The target is a Paenibacillus spike base protein of the RCAP_Rcc01079 family, or possibly one domain of it.

Target sequence (residues cited without a prefix): MSTRMSSRLDPLPVKQASDYVAVTPSDTADLPDGKCVGIYCGVGGDVAVVSPSGNAVTIKAVPAGVPLFLPAKRIKATGTTATNILALY

Starting antibody Fv (H: heavy, L: light, each numbered sequentially): VH: QVQLVQSGAEVKKPGASVKVSCKASGYTFTDNAMHWVRQAPGQGLEWMGRILPNNGQAKYAPRLQDRVTMTRDTSTSTVYMELSSLRSEDTAVYYCARQDENGSLAYWGQGTTVTVSS VL: DVVMTQSPLSLPVTLGQPASISCKSSQSLLNSDGDNFLHWFQQRPGQSPRRLIYKASSRDSGVPDRFSGSGSGTDFTLKISRVEAEDVGVYYCMQSYGELYTFGQGTRLEIK

All structures and binding effects here are computed predictions, and none was measured in an experiment.

Design 1 makes the replacement H:K59S in CDR-H2, where the lysine has no lasting contact with the target. Predicted affinity increases, and this design becomes the parent. The serine only grazes target T24, so contacts do not explain the gain, though shedding a long, charged side chain near the interface may help.

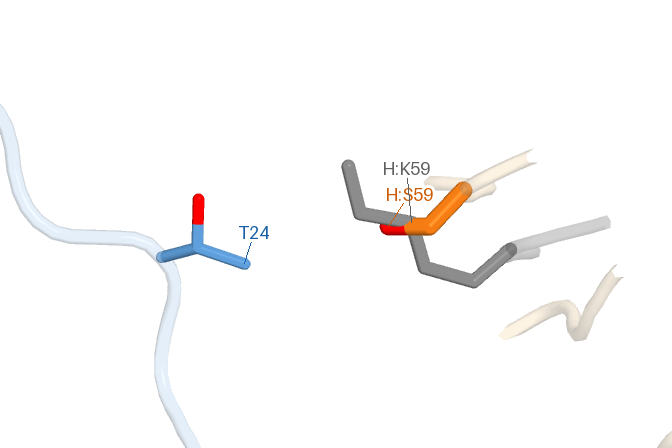
H:K59S beside target T24, with the old side chain gray, the new one orange and the target blue. The close-ups each come from a single predicted structure, whose polar contacts are dashed; the text goes by what most predictions agree on, which may be fewer bonds.

Design 2 combines H:N54T and L:G98E. In the parent, H:N54 hydrogen-bonds to the backbone of target T80 and rests against T81, while the backbone of L:G98 bonds to target T28. The pair is much less likely to bind, by the model, and is dropped. No reliable binding arrangement emerges. Glutamate may crowd CDR-L3, or threonine may miss the T80 bond, but the effects cannot be separated.

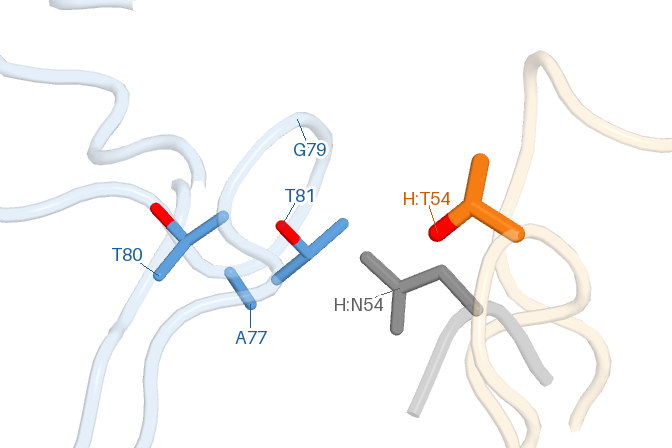
H:N54T with target A77, G79, T80 and T81.

Design 3 tries L:F37H in CDR-L1, where the phenyl ring lies against target T28. Predicted affinity falls sharply, so the parent stays. The model cannot place this variant with confidence. A smaller, more polar ring probably makes a poorer partner for the methyl group of T28.

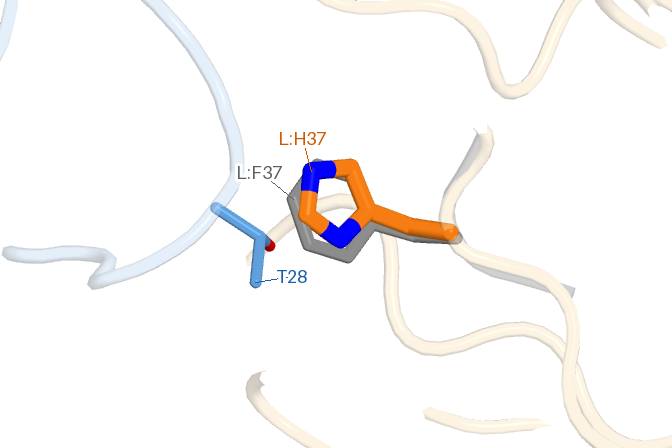
L:F37H next to target T28.

Design 4 introduces L:N31K at an asparagine that hydrogen-bonds to the backbone of target T28. The replacement is computed to be highly unfavorable and is not kept. The docking becomes uncertain, plausibly because lysine is too long to reproduce the amide's bond and brings positive charge near target R74.

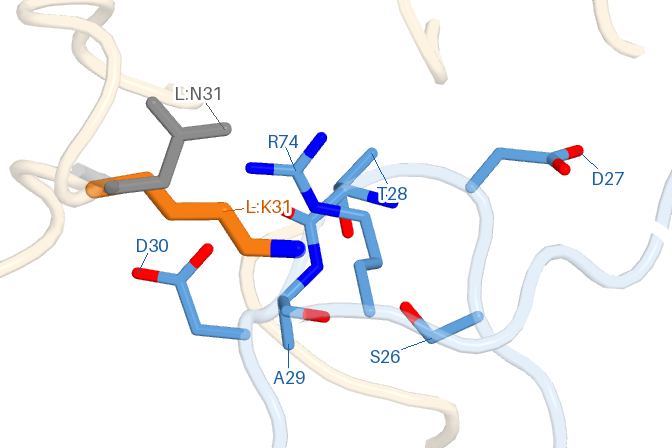
L:N31K laid onto the parent's pose, with target S26 through D30 and R74.

Design 5 carries L:S32R. The serine bonds to target D30 through its backbone, and to D30 and K73 through its hydroxyl. This variant is predicted to bind far more weakly, and serine is retained. No dependable complex is found. Although arginine could in principle pair with D30, it likely fits poorly in the hydroxyl's place and may be repelled by target K73 and R74.

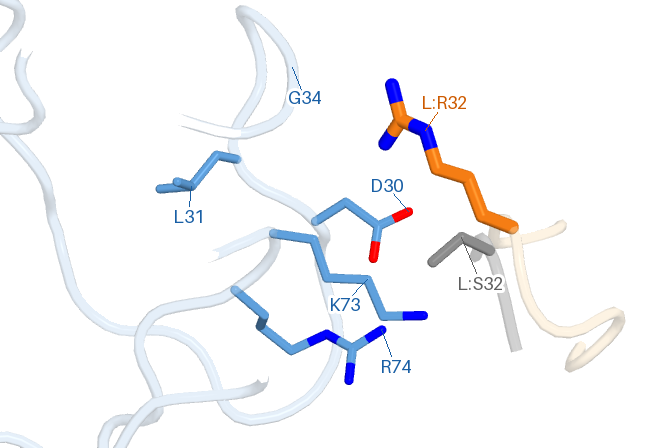
L:S32R overlaid on the parent's pose, near target D30, K73 and R74.

Design 6 makes the replacement L:Y97R in CDR-L3. The tyrosine sits against target A29 and hydrogen-bonds to the backbone of D30. The change is predicted to diminish binding greatly and is discarded. With the binder's placement unresolved, there are no new contacts to read. A flexible cation presumably cannot stand in for a rigid ring tipped with a hydroxyl.

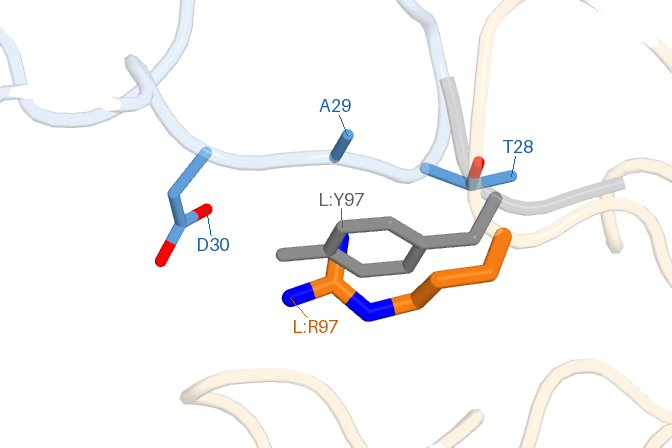
L:Y97R with target T28, A29 and D30.

Design 7 pairs L:Y97F with L:E99R, changing the tyrosine that meets target A29 and D30 and a glutamate that leans on target T24. By the model, binding is far less likely, and neither replacement is kept. The complex has no trustworthy geometry. The missing hydroxyl, the charge reversal or both could be responsible.

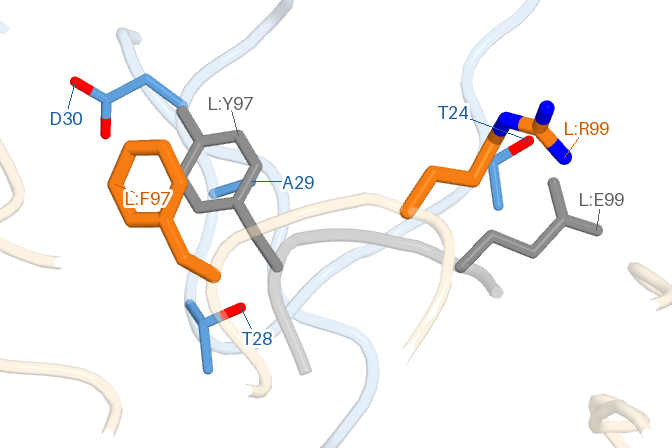
L:Y97F and L:E99R with target T24, T28, A29 and D30.

Design 8 takes L:Y97F alone, removing only the hydroxyl from the residue that contacts target A29 and the D30 backbone. Predicted affinity decreases steeply, so tyrosine stays. The phenylalanine merely brushes target T28, and L:S32 loses its backbone bond to D30. The hydroxyl thus seems to help seat both light-chain loops, and its loss could suffice to explain design 7.

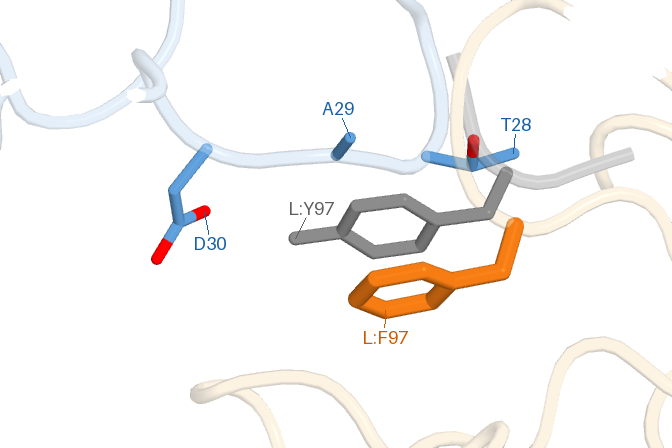
L:Y97F alongside target T28, A29 and D30.

Design 9 puts L:S32I at the serine that bonds to target D30 and K73. It is predicted to bind more weakly, and the parent stands. Isoleucine keeps the backbone bond and lies against D30, but cannot make the side-chain hydrogen bonds. Together with design 5, this suggests that the site prefers a small polar residue and tolerates neutral bulk better than a long cation.

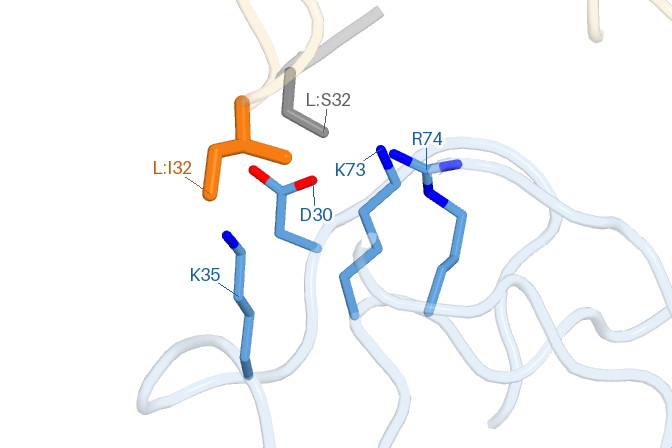
L:S32I among target D30, K35, K73 and R74.

Design 10 tries L:S96Y, where the serine's backbone hydrogen-bonds to target T28. The change is computed to be very unfavorable and is set aside. Tyrosine presses against T28 without that bond, and the backbone bond from L:S32 to target D30 also disappears. The large ring probably pushes the target loop out of position.

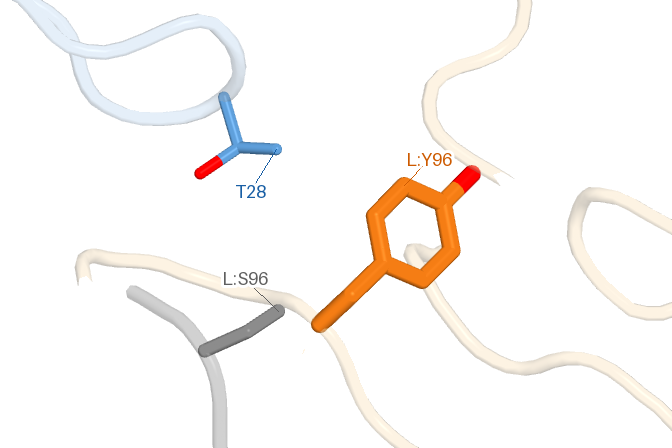
L:S96Y beside target T28.

Design 11 joins H:R50Y to L:S96T. The arginine makes only glancing contact with target T24 and P25, and the serine supplies a backbone bond to target T28. Predicted affinity drops a long way, leaving the parent in place. The model settles on no clear binding mode. Position L:96 may be too tight even for an extra methyl, but the heavy-chain replacement could equally be the cause.

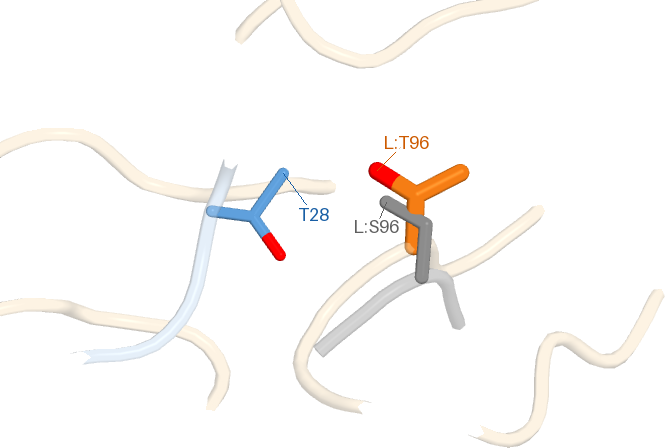
L:S96T beside target T28.

Design 12 combines H:N54R and H:G103S. The asparagine contacts target T80 and T81, while the CDR-H3 glycine just reaches target T28. The pair is predicted to bind much more weakly and is not carried forward. Arginine finds no stable partner, serine skims target D27 and T28, and L:S32 loses its backbone bond to D30. Losing the asparagine's contacts is a plausible cause, as in design 2, though neither design isolates it.

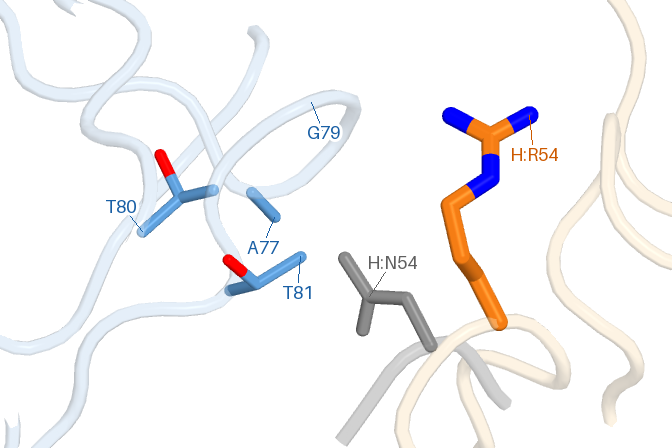
H:N54R with target A77, G79, T80 and T81.

Design 13 introduces H:Q99Y in CDR-H3, where glutamine hydrogen-bonds to target D27. The model makes this design far less likely to bind, so glutamine remains. Tyrosine still bonds to D27 and also rests against it, so the contacts do not account for the loss. Its bulk may be hard to accommodate.

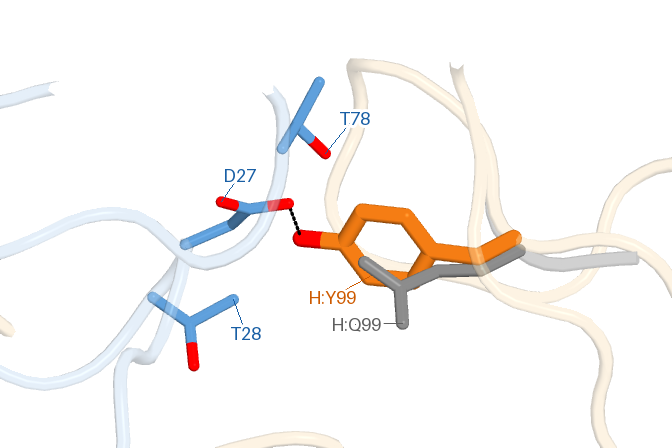
H:Q99Y with target D27, T28 and T78.

Design 14 makes the replacement L:E99Q at the glutamate lying against target T24. Predicted affinity decreases, and the parent is unchanged. Glutamine touches T24 much as before, which leaves the result unexplained by contacts. Since the two side chains are similar in shape, the negative charge may contribute at longer range.

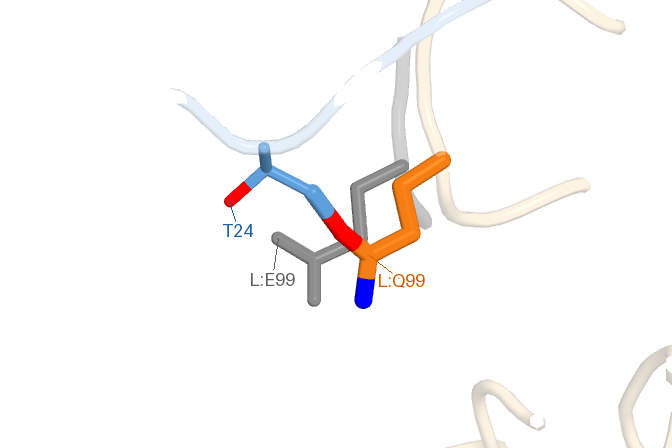
L:E99Q next to target T24.

Design 15 pairs H:N55S with H:G103A. In the parent, the asparagine rests on target T83 and the glycine lightly touches target T28. Together they are predicted to boost binding, and this design becomes the parent, with H:K59S retained. The serine lies against target T81, the alanine still only grazes T28, and H:Q57 gains a hydrogen bond to the T81 backbone. A shorter side chain may let CDR-H2 settle closer, and alanine may stiffen CDR-H3, but neither can be credited alone.

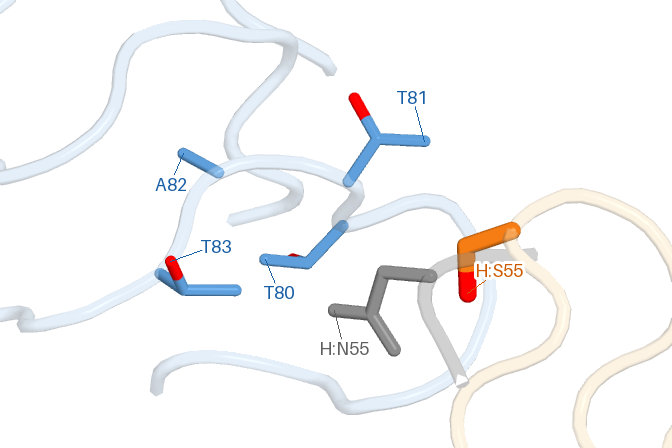
H:N55S with target T80, T81, A82 and T83.

Design 16 combines H:N54R and L:S32R. In the new parent, H:N54 only brushes target T81, while L:S32 still bonds to target D30 and K73. The combination is computed to be strongly unfavorable and is dropped. No convincing placement is found. L:S32R did the same by itself in design 5, so it is probably sufficient here, and little is learned about H:N54R.

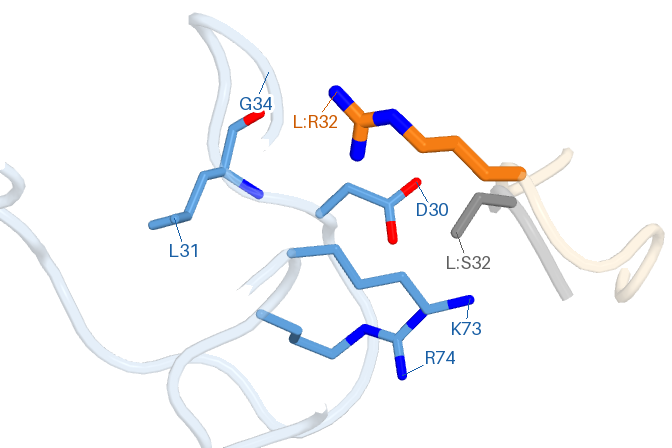
L:S32R superimposed on the parent's pose, with target D30, K73 and R74.

Design 17 tries H:D31A in CDR-H1, where the aspartate has marginal contact with target T78. It is predicted to bind far more weakly and is not adopted. Alanine has the same faint contact, and H:N54 now rests on target T81, but the bond from H:Q57 to T81 and the backbone bond from L:S32 to target D30 are lost. The aspartate may help orient the binder indirectly, since its own contact does not explain so large an effect.

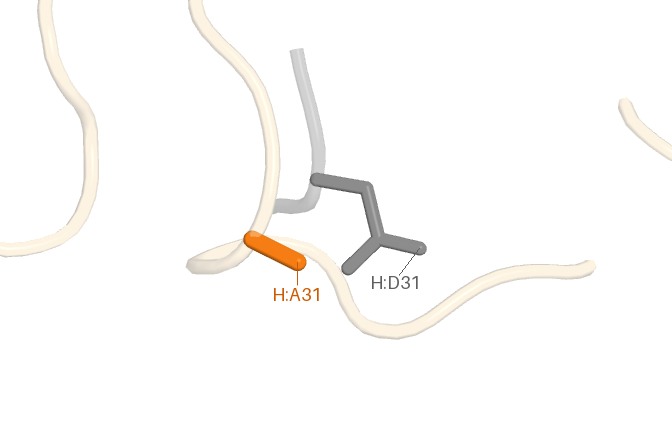
Close-up of H:D31A, with no target residue near enough to be drawn.

The best design overall is design 15, which carries H:K59S, H:N55S and H:G103A. It is predicted to bind much more tightly than the starting Fv, with moderate confidence in the modelled interface.

Final sequence: VH: QVQLVQSGAEVKKPGASVKVSCKASGYTFTDNAMHWVRQAPGQGLEWMGRILPNSGQASYAPRLQDRVTMTRDTSTSTVYMELSSLRSEDTAVYYCARQDENASLAYWGQGTTVTVSS VL: DVVMTQSPLSLPVTLGQPASISCKSSQSLLNSDGDNFLHWFQQRPGQSPRRLIYKASSRDSGVPDRFSGSGSGTDFTLKISRVEAEDVGVYYCMQSYGELYTFGQGTRLEIK

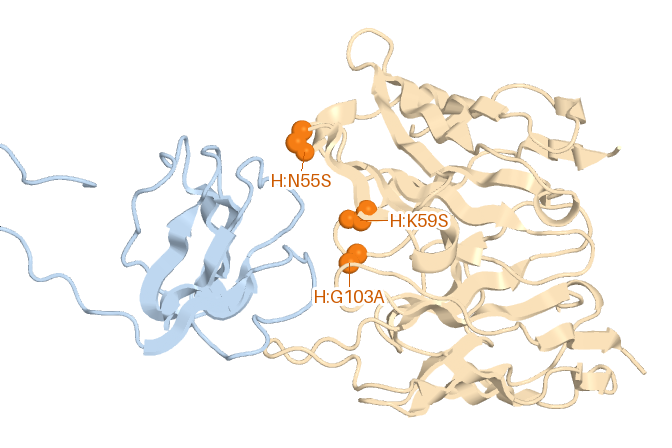
The whole final complex, with the target pale blue, the binder pale orange and side chains that differ from the start shown as orange spheres.

The predictions favor a binder that meets the target's T24 to D30 loop with closely fitted hydrogen bonds. Target T28 is central, held by the amide of L:N31, the nonpolar ring of L:F37 and the backbones of the small residues L:S96 and L:G98. Target D30 is best served by hydroxyls at L:S32 and L:Y97, and target D27 by glutamine at H:99. The preferred design also keeps its acidic residues: L:E99 beside target T24, H:D31 at the periphery, and L:D33, never varied, in salt bridges with target K73 and R74.

At the target's A77 to T83 loop, H:L52 covers A77, while H:S55 and H:Q57 engage T81. The computed gains come from small heavy-chain side chains, namely serine at H:59, and serine at H:55 together with alanine at H:103. The predictions argue against long cations at L:31, L:32 and L:97, bulky rings at L:96 and H:99, a polar ring at L:37, and removal of either hydroxyl that reaches target D30.